# An antibody Fv against a chorismate mutase domain

A glutamate on one of the target's helices is met by a lysine, a tyrosine and a phenylalanine from the starting antibody. The target is a chorismate mutase domain-containing protein from unclassified Candidatus Peregrinibacteria. Every structure and outcome here is a computed prediction, not a laboratory measurement.

Target: MMIDDLRGQIDVLDKKILSLLKERFVIAQQIGDLKKGNDLPVVDEDREALILKKLAEVSIKEGLNPDFVCSVYELIFKESRRLQC

Starting Fv: VH: DVQLQESGPSLVKPSQTLSLTCSVTGDSNIYGKWSWIRKFPGNRLEYMGYVGVGGFTDYNPSLKSRISITRDTSKNQYYLDLNSVTTEDTATYYCANYSMAYWGQGTLVTVSA VL: DIVLTQSPATLSVTPGNSVSLSCRASQSVRADLHWYQQKSHESPRLLIKAAKTRESGIPSRFSGSGSGTDFTLSINSVETEDFGMYFCQQRLSDPPTFGGGTKLEIK

A model of the two together, with the target as the first chain:
């Protein structure tokens, strides 16, 4: 298997990652609309902490670096909060 | 419950680095996120930044060139370094959890020649 | 940065009377506005989160209201332990910011 074949497989996976990220942000915006309609706060720090705890546990089971995964989700949370404003 | 305590020098000379430690005890989550806040003379509070899981940091832009917040999870300790201090950095420094529901007792740091 | 303007700067009250403290934001903070109490030589204590939700252990005489730009902390029948500083805080727009505070003191 050539390096170029593996790079092609990564390109396909990157497109899937972007698609899932877009879907997640669409749902985050829908949640933001409900928060606005009900005068609820945008930021839910306890929910974010709970998600990070679960992601760290899942990461360990999947053989992923939990510190890396949690750092990625910190950035996702920042963008989700921005979209809900 | 979570308990936080700040420690470090109470006097720092101008142009030096202010270094403080936050020690966390109790039912802390090792996946927690921890913030630093300071209170100036005259009761003005300023959020400084946080360190999160995996060492992720997010700093107040006003301090971004001078601030570093780090952690040692094996000691359950979190550190603030503020470089190139001036007398305007004289304040009481607090550590707190991310939602700022739990605060340390605070430590007064005076910057004076 | 979002500026939070608290008024009045000082509020003198006789225990047993009720008071309201104002916090106004320079732009909408939605419901992401929080209230803290700080007594002399103590750390800030979270009273009200998300404009109107009392933190656990906070007496029911404390209540919060408002959304967007105008917020109120109300204290019904002020008690002697209530005197001290009160700060509002927003955590919607980065960086989080605090108001300048209202000092509640005995009349």
């Amino acid at each position: 298997m050539m390096i170029d074949d593996l790079r092609g497989q990564i390109d396909v996976l990157d497109k899937k990652i972007l698609s899932l990220l877009k879907e997640r942000f669409v749902i985050a915006q829908q949640i933001g609309d409900l928060k606005k309609g009900n005068d609820l706060p945008v930021v839910d720090e306890d929910r974010e902490a709970l998600i990070l705890k679960k992601l760290a546990e899942v990461s360990i089971k999947e053989g992923l670096n939990p510190d890396f995964v949690c750092s990625v989700y910190e950035l996702i949370f920042k963008e989700s909060r921005r979209l809900q404003c | 419950d979570v308990q936080l305590q700040e420690s470090g020098p109470s006097l720092v000379k101008p142009s030096q680095t202010l270094s403080l430690t936050c020690s966390v005890t109790g039912d802390s989550n090792i996946y927690g996120k921890w913030s630093w806040i300071r209170k100036f003379p005259g009761n003005r509070l300023e959020y400084m930044g946080y360190v999160g899981v995996g060492g992720f940091t997010d700093y107040n832009p006003s301090l971004k060139s001078r601030i570093s917040i780090t952690r040692d999870t094996s000691k359950n300790q979190y550190y603030l370094d503020l470089n190139s201090v001036t007398t305007e950095d004289t304040a009481t420094y607090y550590c707190a959890n991310y939602s700022m529901a739990y605060w340390g007792q605070g430590t007064l740091v005076t910057v004076s020649a | 940065d979002i500026v939070l303007t608290q008024s009045p700067a000082t509020l003198s009250v006789t225990p047993g009377n009720s008071v309201s403290l104002s916090c106004r934001a320079s732009q909408s903070v939605r419901a992401d506005l929080h209230w803290y109490q700080q007594k002399s030589h103590e750390s800030p204590r979270l009273l009200i989160k998300a404009a109107k939700t009392r933190e656990s252990g906070i007496p029911s005489r404390f209540s919060g209201s408002g959304s967007g730009t105008d917020f109120t902390l109300s204290i019904n029948s002020v008690e002697t332990e209530d005197f001290g500083m009160y700060f509002c805080q927003q955590r919607l727009s980065d960086p989080p910011t605090f108001g300048g505070g209202t000092k509640l003191e005995i009349k």

That glutamate is Glu74. The heavy chain covers it and the nearby helical surface, while the light chain lies along the loop from Leu40 to Val43. Antibody residues carry the prefix H: or L: and are numbered sequentially along each chain; unprefixed residues belong to the target. Each mutant is made from, and compared with, the best design so far, called the template.

## 1. H:K33R

Predicted binding with H:K33R improves greatly. In CDR-H1, H:Lys33 forms salt bridges with Glu48 and Glu74 and rests against Leu52. Arginine keeps these, and close packing against Glu74 passes from this position to H:Tyr50. The broad guanidinium group probably spans the two carboxylates better, enough to outweigh the like charge of nearby Arg81. This mutant becomes the template.

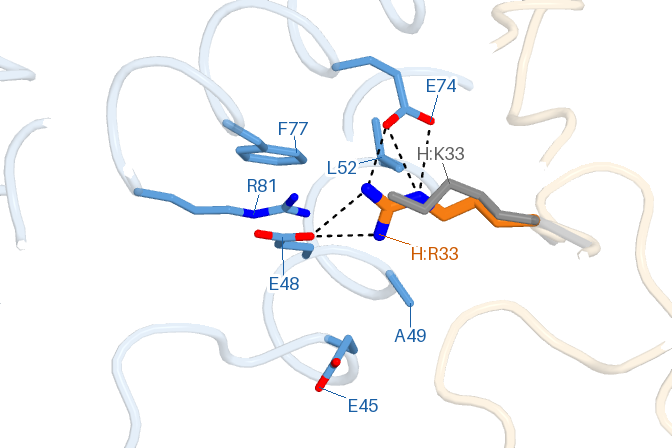
H:K33R, with the old side chain in gray, the new in orange, and target residues including Glu48, Leu52, Glu74 and Arg81 in blue. The close-ups each come from a single predicted structure, whose polar contacts are dashed; the text counts only contacts that most of the models share.

## 2. L:S93T

For L:S93T, the computed verdict is neutral. Neither serine nor threonine makes a lasting contact with the target from this CDR-L3 position, so the added methyl group has little to act on. The template stays.

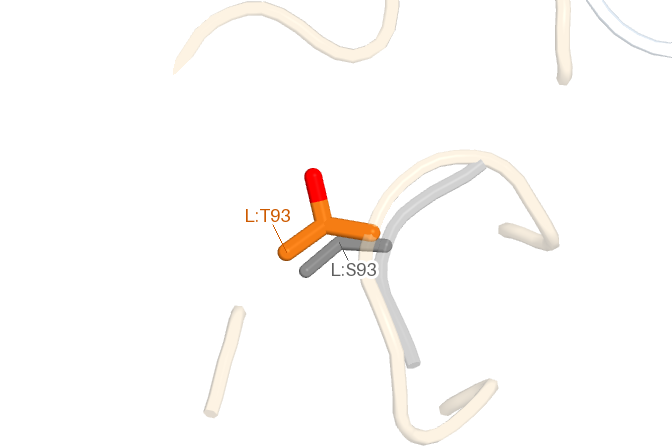
L:S93T, with no target residue near enough to be drawn.

## 3. H:G52A

Modelled binding strength for H:G52A seems level with the template. Alanine, like glycine, only grazes Glu74 from CDR-H2, and H:Asp58 settles against its salt-bridge partner Lys78. There appears to be room for a methyl group but no reward, and glycine is retained.

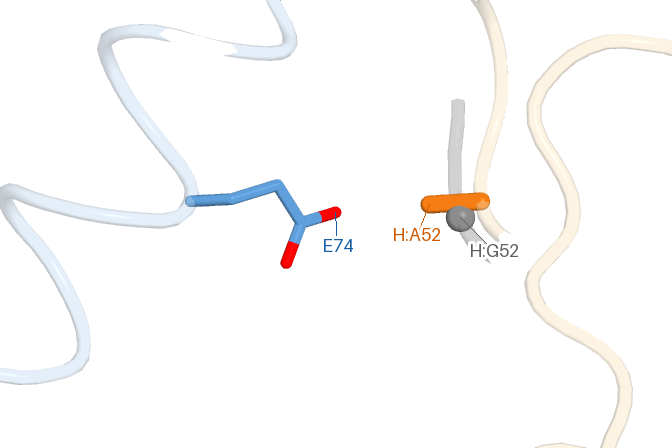
H:G52A beside Glu74.

## 4. H:F56N

After H:F56N, predicted binding remains comparable. The CDR-H2 phenylalanine lies across Ser71, Glu74 and Leu75, whereas asparagine reaches only Glu74. H:Tyr50 also loses its packing against Glu74, and L:Asp94 its salt bridge with Lys78. The contacts do not explain why these losses cost so little. The mutation is not kept.

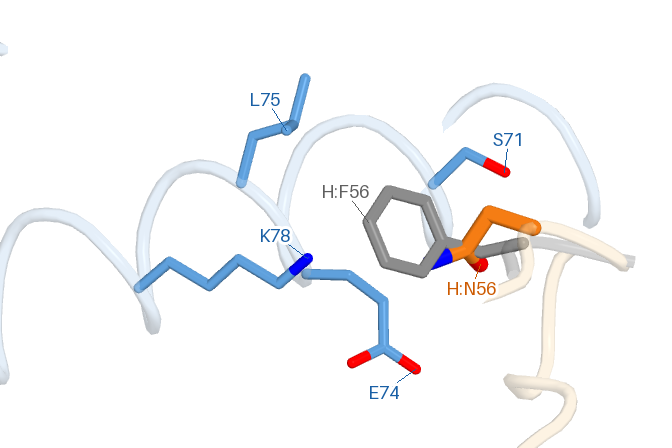
H:F56N with Ser71, Glu74, Leu75 and Lys78.

## 5. H:V53Y

With H:V53Y, the binder is expected to match the template in affinity. Tyrosine preserves the contacts that this CDR-H2 valine makes with Leu52 and Cys70, and a backbone hydrogen bond to Glu74 appears. The large ring is accommodated without evident benefit, so the template is unchanged.

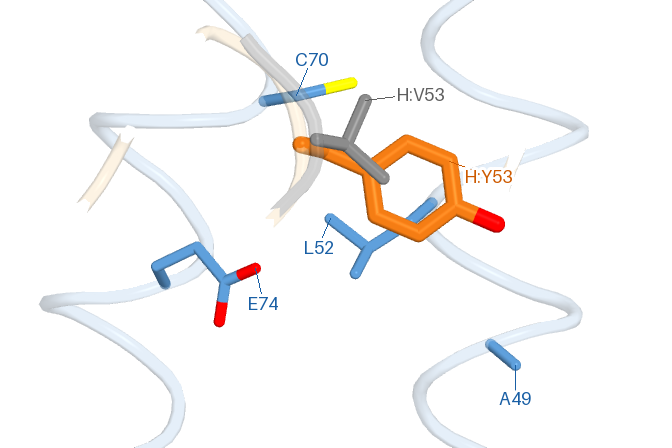
H:V53Y with Leu52, Cys70 and Glu74.

## 6. H:F56K

The H:F56K mutant is predicted to bind about as strongly as the template. Of the phenylalanine's partners, lysine keeps only Leu75, and the H:Tyr50 packing and L:Asp94 salt bridge lapse as they do with asparagine. Two such different replacements suggest that the ring is dispensable, though neither displaces it.

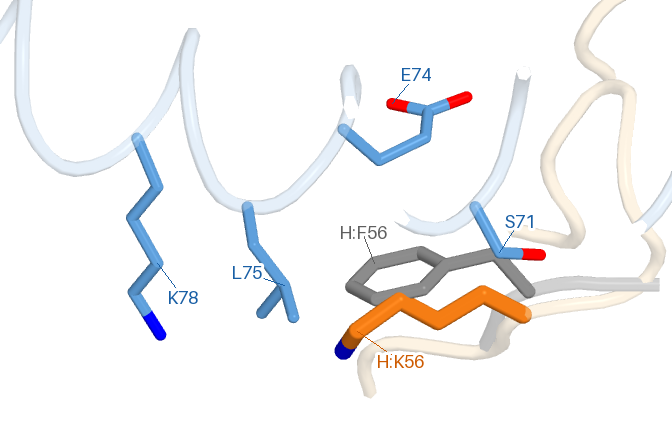
H:F56K with Ser71, Glu74, Leu75 and Lys78.

## 7. H:V53Q

Predicted binding with H:V53Q improves. Glutamine gives up valine's contacts with Leu52 and Cys70 and merely brushes Asp67, while H:Tyr31 shifts from Ala56 to Leu52. That rearrangement may help, as may a flexible polar side chain near an acidic residue, but no strong new contact accounts for the gain. This mutant, which also carries H:K33R, becomes the template.

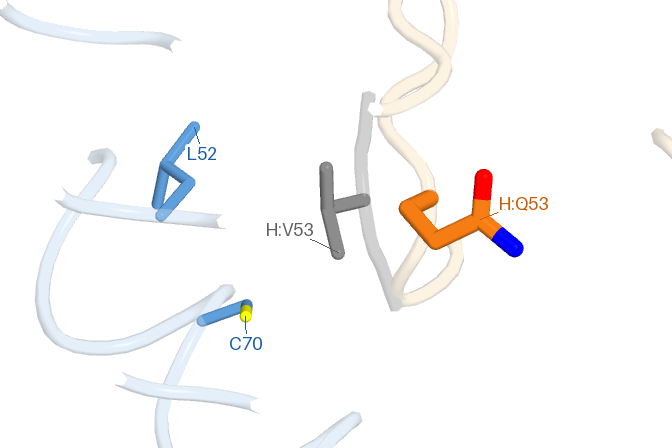
H:V53Q with Leu52 and Cys70.

## 8. H:Y98E

For H:Y98E, the computed verdict is a loss. The CDR-H3 tyrosine leans on Glu45 and hydrogen-bonds to Arg81; glutamate keeps only the Glu45 contact. Packing also falls away between H:Arg33 and Leu52, H:Tyr50 and Glu74, and H:Ser99 and Glu45. A carboxylate beside Glu45 and Glu48 is probably repelled, unsettling its neighbors. Tyrosine stays.

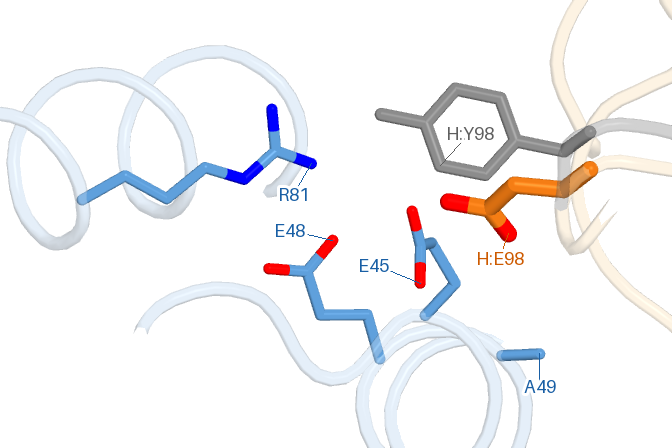
H:Y98E with Glu45, Glu48 and Arg81.

## 9. H:G54A

Modelled binding strength for H:G54A seems far below that of the template. In CDR-H2, glycine just skims Asp67 and Ser71. Alanine presses against Asp67, and the salt bridge from framework residue H:Arg71 to Asp67 disappears. H:Tyr31 slips from Leu52 back to Ala56, and H:Gln53 meets Cys70. Even a methyl group seems to crowd this close approach, or to disturb a turn that needs glycine. The mutant is set aside.

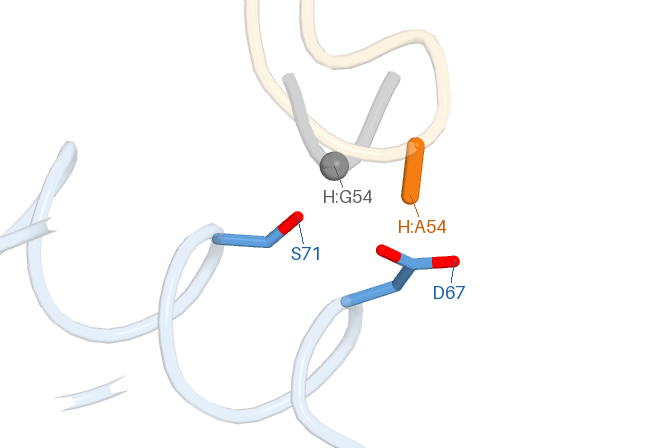
H:G54A with Asp67 and Ser71.

## 10. H:Y31F

After H:Y31F, predicted binding is much the same. Phenylalanine keeps the CDR-H1 tyrosine's contacts with Leu52 and Lys53 and adds Cys70, which H:Gln53 now also touches. The ring appears to do the work here, with little help from the hydroxyl. The template stands.

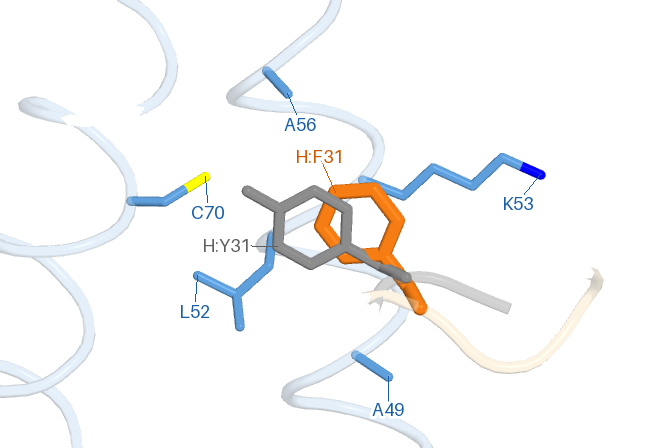
H:Y31F with Leu52, Lys53 and Cys70.

## 11. L:A50M

With L:A50M, the binder is expected to lose much affinity relative to the template. The CDR-L2 alanine sits against Pro41. Methionine touches Leu40 as well, and H:Gln53, across the interface, comes onto Leu52 and Cys70. No lost contact explains the result; the longer side chain may wedge against the target loop and shift the whole Fv. Alanine is retained.

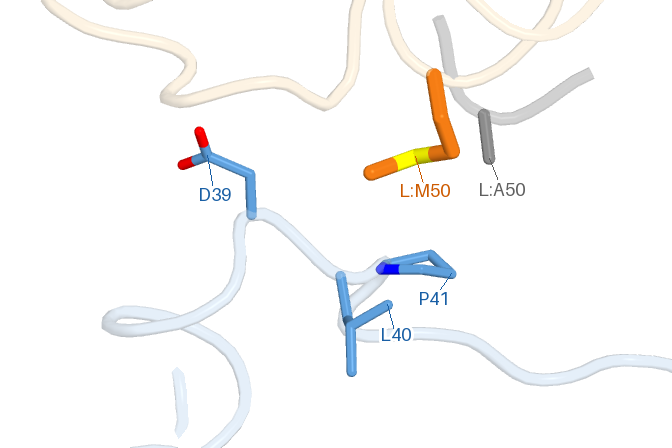
L:A50M with Asp39, Leu40 and Pro41.

## 12. H:Y98T

The H:Y98T mutant is predicted to bind about as strongly as the template. Threonine stays against Glu45 but lacks tyrosine's hydrogen bond to Arg81, while H:Ser99 trades its Glu45 contact for a hydrogen bond to Asp46. Since both threonine and glutamate forfeit the ring and the Arg81 bond, negative charge is the likelier cause of the H:Y98E penalty. The template is unchanged.

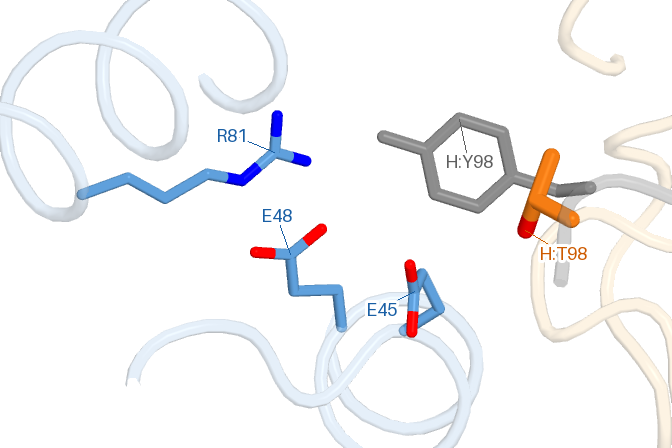
H:Y98T with Glu45, Glu48 and Arg81.

## 13. H:Y50Q

Predicted binding with H:Y50Q worsens. The CDR-H2 tyrosine both hydrogen-bonds to Glu74 and lies against it, whereas glutamine makes no stable target contact. H:Arg33 leaves Leu52, H:Ser99 leaves Glu45, H:Tyr98 turns from Arg81 to Asp46, and H:Gln53 picks up Cys70. The rigid ring probably holds its hydroxyl at a reach that glutamine cannot match. Tyrosine stays.

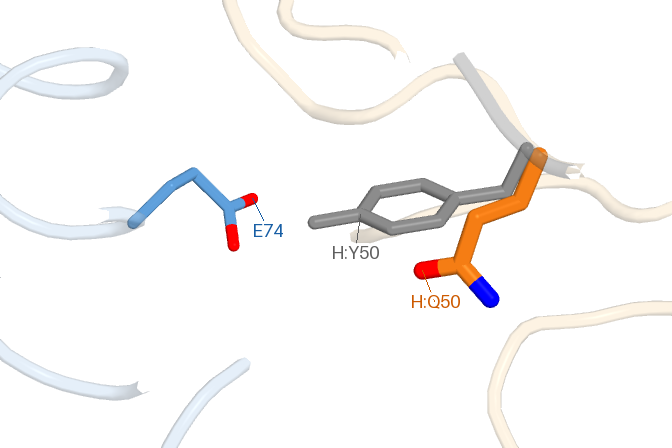
H:Y50Q beside Glu74.

## 14. H:S99Y

For H:S99Y, the computed verdict is a loss. Tyrosine touches Glu45 from CDR-H3, as serine does, and finds no new partner, while H:Tyr31 parts from Leu52 and Lys53. The added bulk may tilt the heavy chain away from that helix. Serine is kept.

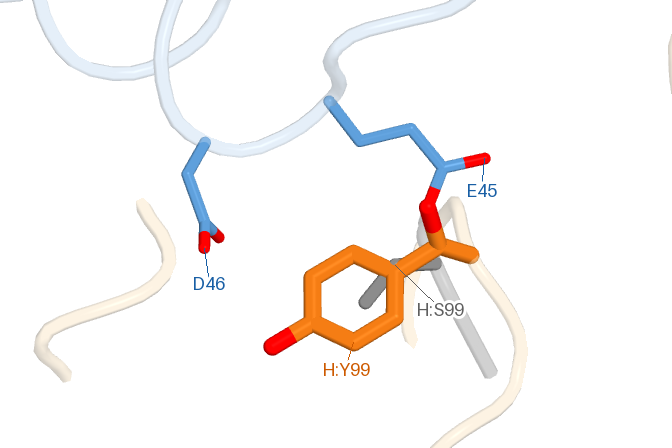
H:S99Y with Glu45 and Asp46.

## 15. L:R30S

Modelled binding strength for L:R30S seems on a par with the template. The CDR-L1 arginine runs along Lys36 and Val42 and hydrogen-bonds to the backbone of Gln84; serine only grazes Leu40 and Val42. Those contacts may be worth little, or removing a positive charge near Lys35 and Lys36 may offset their loss. The mutation is not adopted.

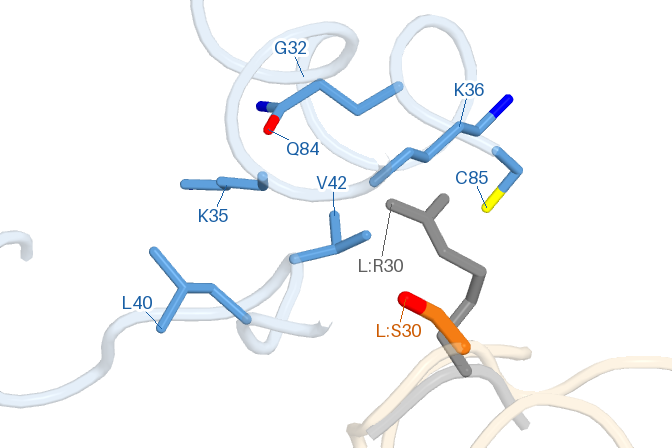
L:R30S with Lys35, Lys36, Leu40, Val42 and Gln84.

## 16. H:G54T

After H:G54T, predicted binding deteriorates sharply. Threonine pushes against Asp67 and Cys70, where glycine has only fleeting contact with the helix. As with alanine, the H:Arg71 salt bridge to Asp67 and the H:Tyr31 contact with Leu52 vanish, and H:Tyr50 also loses its packing against Glu74. The shared pattern suggests that this position has no room for a side chain. Glycine remains.

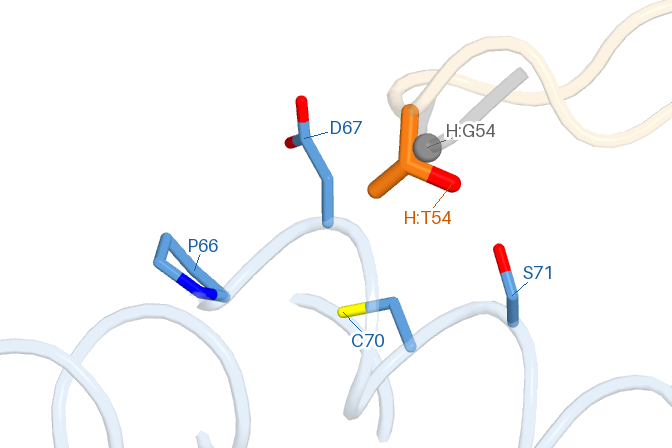
H:G54T with Asp67, Cys70 and Ser71.

## The resulting design

The best design carries H:K33R and H:V53Q. Its modelled interface is a confident one, and it is predicted to bind far better than the starting Fv.

Final Fv: VH: DVQLQESGPSLVKPSQTLSLTCSVTGDSNIYGRWSWIRKFPGNRLEYMGYVGQGGFTDYNPSLKSRISITRDTSKNQYYLDLNSVTTEDTATYYCANYSMAYWGQGTLVTVSA VL: DIVLTQSPATLSVTPGNSVSLSCRASQSVRADLHWYQQKSHESPRLLIKAAKTRESGIPSRFSGSGSGTDFTLSINSVETEDFGMYFCQQRLSDPPTFGGGTKLEIK

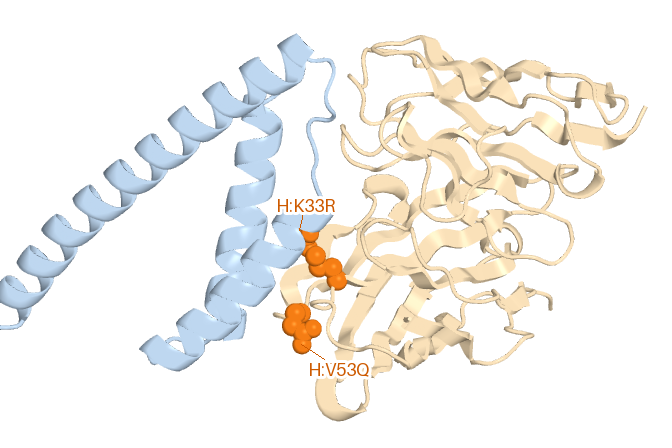
The whole final complex, with the target in pale blue, the binder in pale orange, and the side chains changed by H:K33R and H:V53Q as orange spheres.

## What the target asks of a binder

The predictions favor a center built around Glu74, with arginine at H:33 bridging it to Glu48 and tyrosine at H:50 supplying a hydrogen bond. Glutamine is preferred to valine or tyrosine at H:53, for reasons that remain uncertain. Beside Glu45, H:98 accepts uncharged tyrosine or threonine, but glutamate is best avoided.

They also favor small residues where the partners come close: glycine at H:54, which leaves the H:Arg71 salt bridge to Asp67 intact, alanine at L:50 against Pro41, and serine at H:99. Every enlargement tried at these positions lowers predicted binding, even when it adds contacts.

Either tyrosine or phenylalanine serves at H:31, and H:52, H:56, L:30 and L:93 tolerate the replacements tried. The salt bridges from H:Asp58 to Lys78 and L:Arg91 to Glu45, and the hydrogen bonds from L:Asp32 to the backbone of Val42 and Val43, are present in both the starting and final models, but their worth is untested.